Antibody Fv design against an archaeal molybdopterin synthase sulfur carrier subunit

The starting design is an antibody Fv modelled against the sulfur carrier subunit of an archaeal molybdopterin synthase, where it sits across a helix and a neighbouring lysine-rich stretch. All structures and binding effects described here are computed, not measured.

Target: MNIKIRAFGRYKDLMGKSEIKIKLKKGKTIWDVIDLLTEKYPILEKEKRFIIVSRNHTYASLETKLQDGDVITIFPPIVSGG

Starting design: VH: EVQLVESGGGLVQPGGSLRLSCAASEFFSSHNDMSWVRQAPGKGLEWVSVIDSDGNTYYADSVKGRFTISRDNSKNTLYLQMNSLRAEDTGVYYCARETAISLKYWGQGTLVTVSS VL: DIQMTQSPSSLSASVGDRVTITCQASQDDDDNINWYQQKPGKAPKLLIFDTFNLKTGVPSRFSASGSGTDFTFTISSLQPEDIATYYCHQNGDDSWTFGQGTRLEIK

The predicted pose of the binder on its target:
């Protein structure tokens, strides 16, 4: 499966890229994407439990199964300012 | 930190059976594949079997029909049932935990010797 | 059915040398390639995953690259503790294949 990952907010800065492509085996979930990201970018490890995720422009759970060509977008949690 | 400990190796005659176990120090993630990899004396690594997070099983051609991989999540243990053993099955058997793309965690191995 | 052909089977080099090991896949499936180090009497240890990513804690003298069917693993300046056998590994949907290994010795 070929998956595109887009990073928003400070995750873009931490990764040094706004977009990367990855290949995963069939049957993998969004959780596997997040796990792989924190291996590729160890600075994200402490963010792992707080990352907000969408799949193809829809918020998705970590247990959501991936399909070839999916676009997974990661967002930082909103810091309280109001 | 994941730690994996294999057990159940030993000396067995051709045609015999053994059951290998691999105990994990942490619960198996529902997202991680578990593998058996073996190494004959003085030889390279050979993948043997994998069980994925959905419970699907896959085997190297050399062991199909003779070996069965399974896991028991309540006991946090991976198993390899080895039947109809042959001399060429001799080697160190490693348990490994797969991430999405790699074998990140390895046990220290258990020796299986198939000899008359 | 995918085979990984690793070259050379063994090599001997001096401390400080640049060492290169190659791995060729029998098919181009754009799958990721991993590299493992196995020291004598020890279990294998992951060094590099997804073709070129260093695992945390692995020294920067280790690197890898490649695409398609041709992959390389490099030690930029060989150290005495790098004596080991090195394996490439392809982890795809239908492929869990190791290269046959490269035994690295110090002169």
């Amino acid at each position: 499966m070929n998956i595109k990952i887009r990073a928003f907010g400070r995750y873009k800065d931490l990764m040094g890229k706004s977009e990367i492509k990855i290949k995963l085996k069939k049957g993998k979930t969004i959780w596997d994407v997040i796990d792989l990201l924190t291996e590729k970018y160890p600075i994200l490890e402490k963010e792992k439990r707080f990352i907000i995720v969408s799949r193809n422009h829809t918020y998705a759970s970590l247990e959501t199964k991936l399909q070839d060509g999916d676009v997974i977008t990661i967002f930082p949690p909103i810091v309280s300012g109001g | 930190e994941v730690q994996l400990v294999e057990s159940g190796g030993g000396l067995v005659q051709p045609g015999g059976s053994l059951r290998l176990s691999c105990a994990a120090s942490e619960f198996f993630s529902s997202h991680n594949d578990m593998s058996w990899v073996r190494q004959a004396p003085g030889k390279g690594l050979e993948w043997v079997s994998v069980i994925d997070s959905d419970g699907n099983t896959y085997y190297a051609d050399s062991v199909k029909g003779r070996f069965t991989i399974s896991r028991d999540n309540s006991k946090n243990t991976l198993y390899l049932q080895m039947n109809s053993l042959r001399a060429e099955d001799t080697g160190v058997y490693y348990c490994a935990r797969e991430t999405a793309i790699s074998l990140k965690y390895w046990g220290q191995g258990t020796l299986v010797t198939v000899s008359s | 059915d995918i085979q990984m052909t690793q070259s050379p089977s063994s090599l001997s080099a001096s401390v400080g040398d640049r060492v290169t090991i190659t791995c060729q896949a029998s098919q181009d499936d754009d799958d990721n390639i991993n590299w493992y180090q196995q020291k004598p009497g020890k279990a294998p240890k992951l060094l590099i995953f997804d073709t070129f990513n260093l695992k945390t804690g692995v020294p920067s003298r280790f690197s890898a690259s490649g695409s398609g069917t041709d992959f390389t693993f490099t030690i930029s300046s060989l150290q005495p503790e790098d004596i080991a056998t090195y394996y490439c590994h392809q982890n795809g949907d239908d492929s869990w294949t190791f290269g046959q290994g490269t035994r690295l010795e110090i002169k």

Numbering is sequential along each chain. Binder residues are labelled VH or VL, and unlabelled residues belong to the target.

Acidic side chains from both binder chains form salt bridges with K23, K25, K28, K40 and K65. Along the helix, VH H31, VH I101 and VL F49 lie against W31, L36 and E39, and VH K104 pairs with E39. Each variant is built on, and compared with, the working design, meaning the best so far.

VH S30→N, in CDR-H1, ranks about level with the starting design. The serine only grazes E63 and the asparagine finds no lasting partner, so the position seems to contribute little.

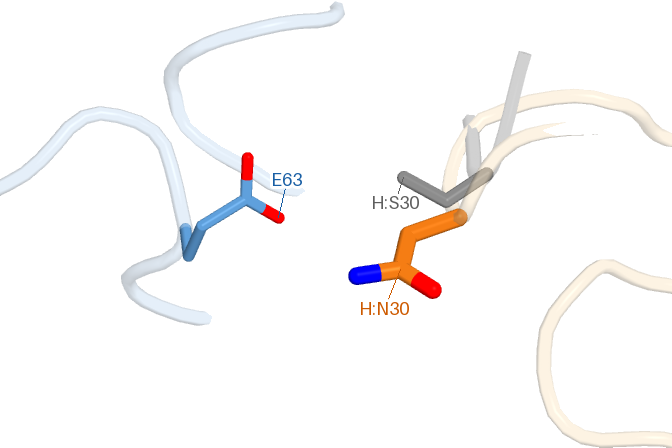
VH S30→N near target E63, with the old side chain gray, the new one orange and target residues blue. Only one of the repeated predictions is pictured each time, with dashes for its possible hydrogen bonds; the text follows the consensus of the predictions, so the two can differ.

VH D54→E (CDR-H2) together with VL D50→W (CDR-L2) is predicted to destabilize the complex. The longer glutamate keeps the salt bridge to K65. The tryptophan trades a salt bridge with K40 for packing against I20, I22, L36 and K40, while VH D33 loses its pairing with K25. Lost charge pairs may outweigh the added packing, but the two swaps cannot be judged separately.

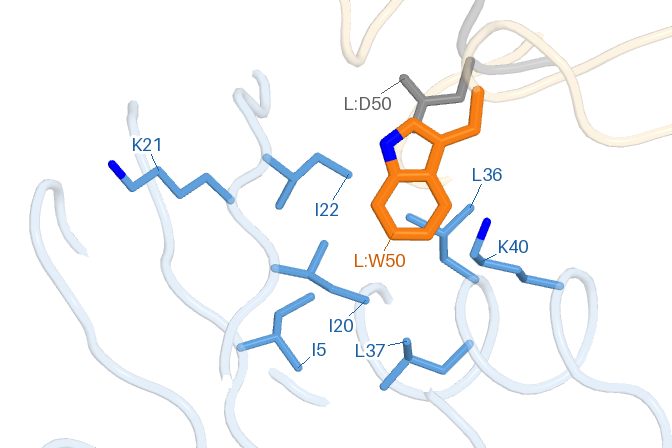
VL D50→W with target I20, I22, L36 and K40.

VL N91→D, in CDR-L3, scores far below the working design. The asparagine hydrogen-bonds to K25 and rests against it, whereas the aspartate variant cannot be placed reliably on the target. An acid might seem ideal beside a lysine, but VH D33 and VH E98 already engage K25, and more negative charge may crowd the site.

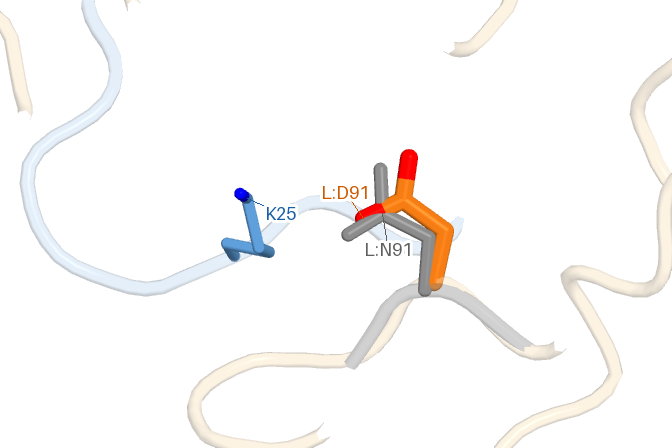
VL N91→D beside target K25, with the variant laid onto the earlier design's pose.

With VL D93→S, also in CDR-L3, the design ranks lower. The aspartate hydrogen-bonds to the K26 backbone, while the serine only brushes K25, and VL N91 stops packing on that lysine. Serine is probably too short to hold this loop against the target.

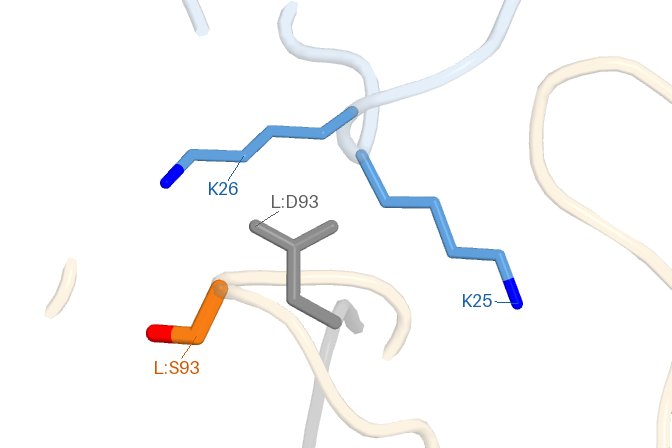
VL D93→S with target K25 and K26.

VH D33→L, in CDR-H1, is predicted to destabilize the complex. The aspartate bridges K25 and K28, but leucine has no charge to offer and hardly reaches K28. New contacts from VH H31 and VH A100 apparently do not compensate.

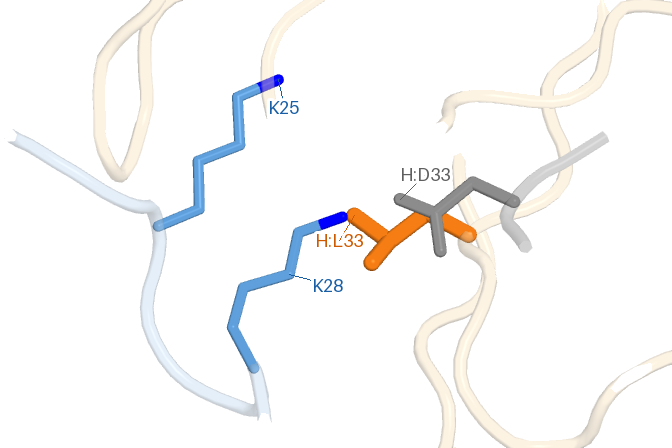
VH D33→L with target K25 and K28.

The framework swap VL F49→L ranks far lower. The phenylalanine ring spans L36, E39 and K40, whereas leucine misses L36. Although CDR-H3 gains contacts, the salt bridges from VH K104 to E39 and VH D33 to K25 disappear. The broad ring may help seat the whole Fv on the helix.

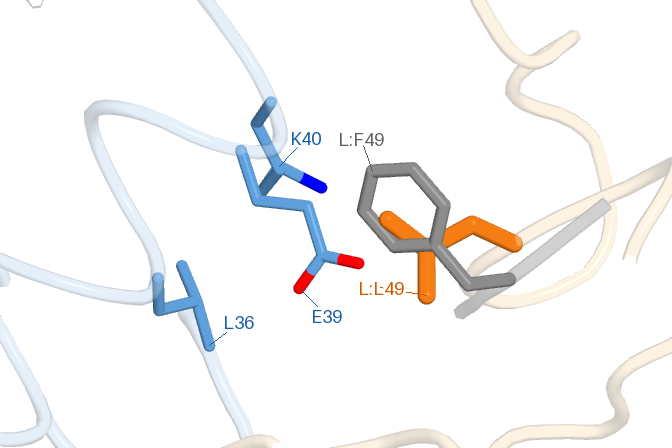
VL F49→L against target L36, E39 and K40.

VH I101→Y, in CDR-H3, scores below the working design. Tyrosine retains the packing on L36 and extends to E39, while VL D30 gains a salt bridge to K23 and VH H31 loses its hydrogen bond to T29. These contacts do not clearly explain the drop, though the compact isoleucine may simply fit better.

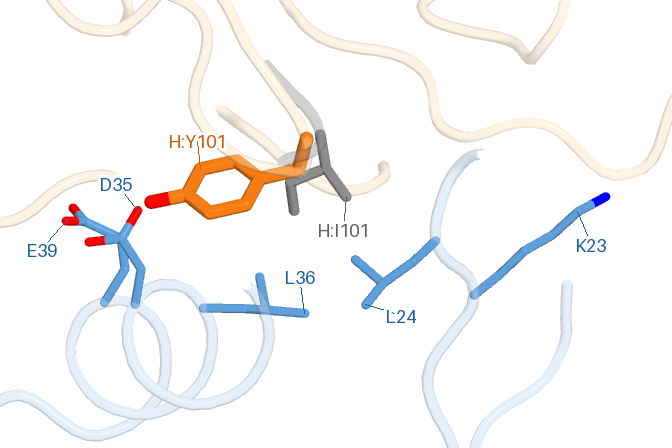
VH I101→Y with target L36, E39 and neighbouring residues.

Combining VH K104→I (CDR-H3) with VL W96→K (CDR-L3) is predicted to destabilize the complex severely, and no reliable binding arrangement emerges. The first swap removes the charge that pairs with E39. The second replaces a ring lying just at the edge of K25 with a like-charged lysine. Either could be responsible.

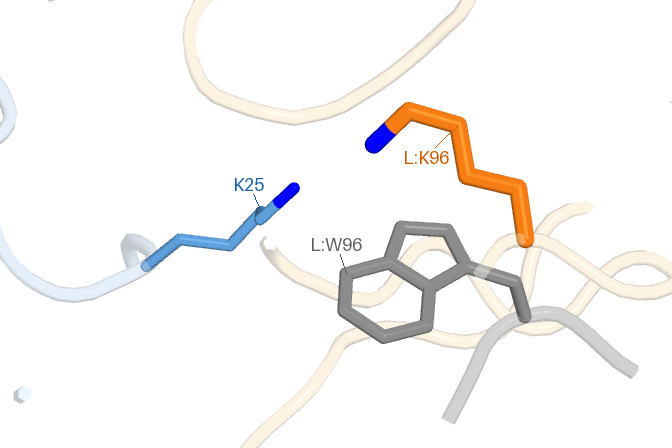
VL W96→K near target K25.

VH T99→V, in CDR-H3, is predicted to stabilize the complex and becomes the new working design. Threonine only skims D35 and E39, while the similarly shaped but nonpolar valine packs on D35. VH E98 gains a salt bridge to K28, the VH A100 backbone hydrogen-bonds to the same residue, and VH H31 shifts its hydrogen bonding from T29 and E63 to D35. Replacing a hydroxyl with a methyl seems to let the loop settle against the helix.

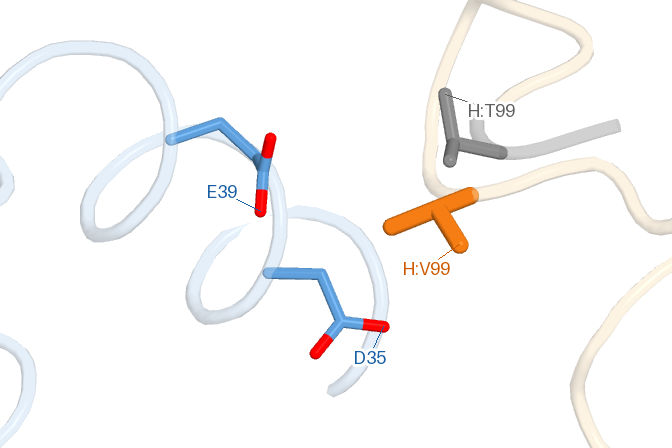
VH T99→V with target D35 and E39.

VH M34→L (CDR-H1) paired with VL D31→F (CDR-L1) scores above that design, and both swaps are carried forward. VH 34 has no lasting target contact with either side chain. VL D31, by now only weakly touching K23, gives way to a ring that packs on L24 and K25, although the VL D29 backbone loses its hydrogen bond to K23. Lysine's hydrocarbon stem can support an aromatic ring, which makes this packing a plausible source of the gain, but neither swap is tested alone.

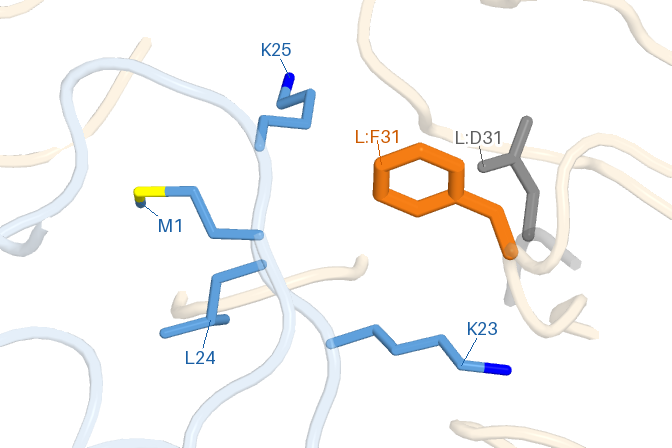
VL D31→F with target K23, L24 and K25.

VL N32→P, in CDR-L1, ranks higher and joins the working design. Asparagine has no steady partner on the target and proline only grazes K23, so direct contacts do not account for the result. Proline may stiffen the loop in a useful shape.

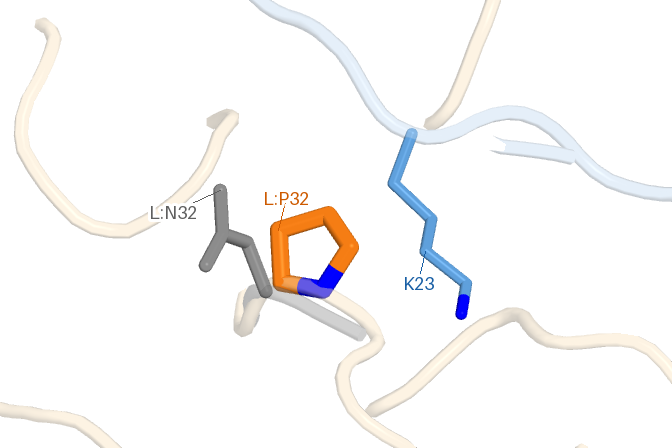
VL N32→P near target K23.

VL D29→T, in the same loop, leaves the ranking essentially unchanged and is not kept. In this comparison both residues hydrogen-bond to K23 through their backbone, which would explain why the side chain matters little.

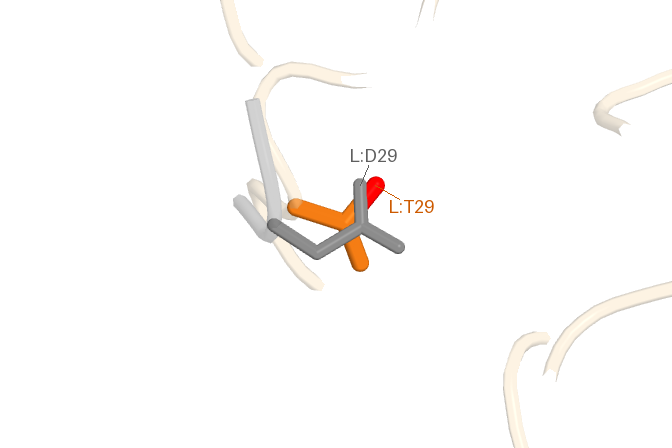
VL D29→T, with no target residue close enough to draw.

VH T57→A, in CDR-H2, scores on a par with the working design and is set aside. Neither side chain makes a persistent contact with the target.

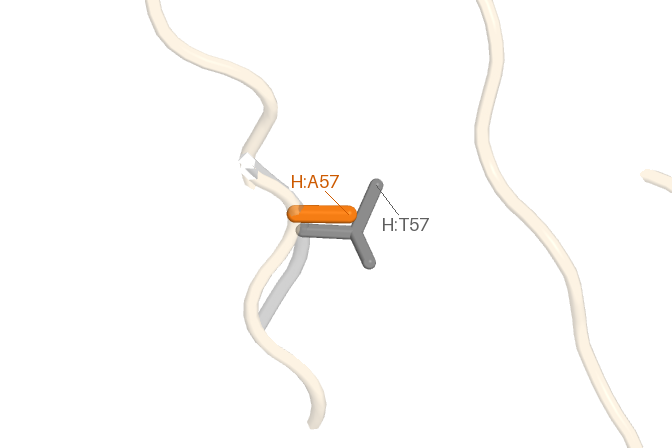
VH T57→A, with no target residue near enough to show.

For VH S29→D, in CDR-H1, the predicted stability is about the same, so serine stays. Both residues lie at the fringe of W31, where the added charge finds no partner.

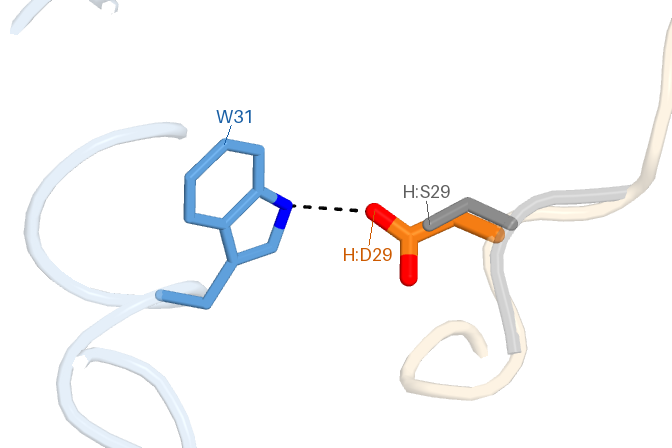
VH S29→D near target W31.

VH V99→L with VL D93→N ranks alongside the working design and is not adopted. Leucine still packs on D35 and also reaches E39. Asparagine preserves the hydrogen bond to the K26 backbone, though not the packing on K26. Given the earlier serine result, that bond may matter more than the charge at VL 93, unless the two swaps are offsetting each other.

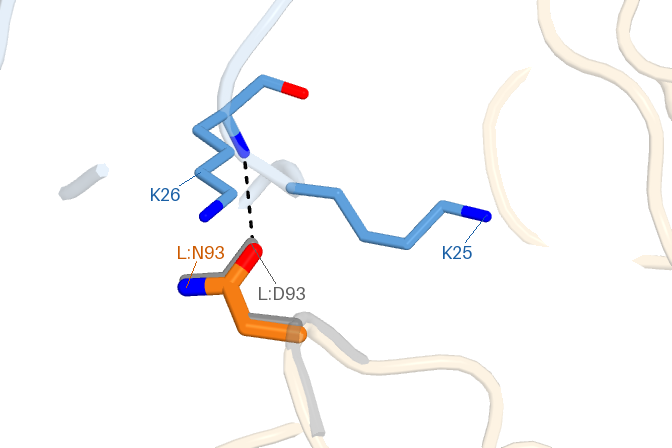
VL D93→N with target K25 and K26.

The best design overall carries VH M34→L, VH T99→V, VL D31→F and VL N32→P. It ranks far higher than the start, and its interface is predicted with confidence.

Final design: VH: EVQLVESGGGLVQPGGSLRLSCAASEFFSSHNDLSWVRQAPGKGLEWVSVIDSDGNTYYADSVKGRFTISRDNSKNTLYLQMNSLRAEDTGVYYCAREVAISLKYWGQGTLVTVSS VL: DIQMTQSPSSLSASVGDRVTITCQASQDDDFPINWYQQKPGKAPKLLIFDTFNLKTGVPSRFSASGSGTDFTFTISSLQPEDIATYYCHQNGDDSWTFGQGTRLEIK

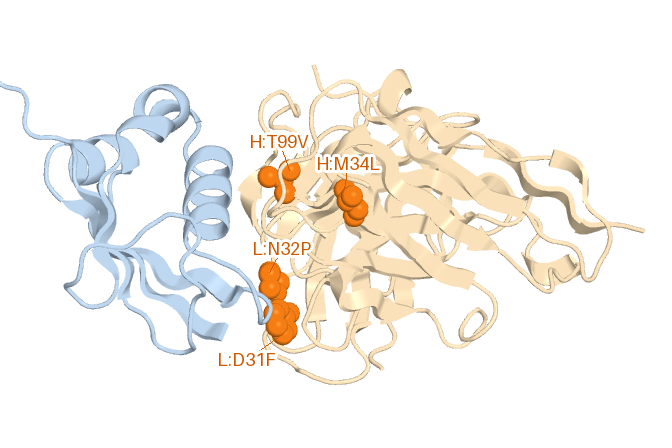
The final complex, with the target pale blue, the binder pale orange and side chains that differ from the start as orange spheres.

Against this target, the predictions favor acids placed to meet the lysines: VH D33 and VH E98 at K25 and K28, VL D30 at K23, VL D50 at K40 and VH D54 at K65. Of these, only VH D33 is tested alone. They also favor a neutral amide at VL 91 and a side chain at VL 93 that can hydrogen-bond to the K26 backbone.

On the helix, the preferred set is an aromatic ring at VL 49, isoleucine at VH 101 and an aliphatic residue at VH 99, with VH K104 retained opposite E39. In CDR-L1, proline is favored at VL 32 and, less certainly, phenylalanine at VL 31. The swaps tried at VH 29, 30 and 57 and at VL 29 make little difference.

The models argue against shrinking the VL 49 ring, putting tyrosine at VH 101, giving up established salt bridges for hydrophobic side chains, and adding an acid at VL 91 merely because a lysine is nearby.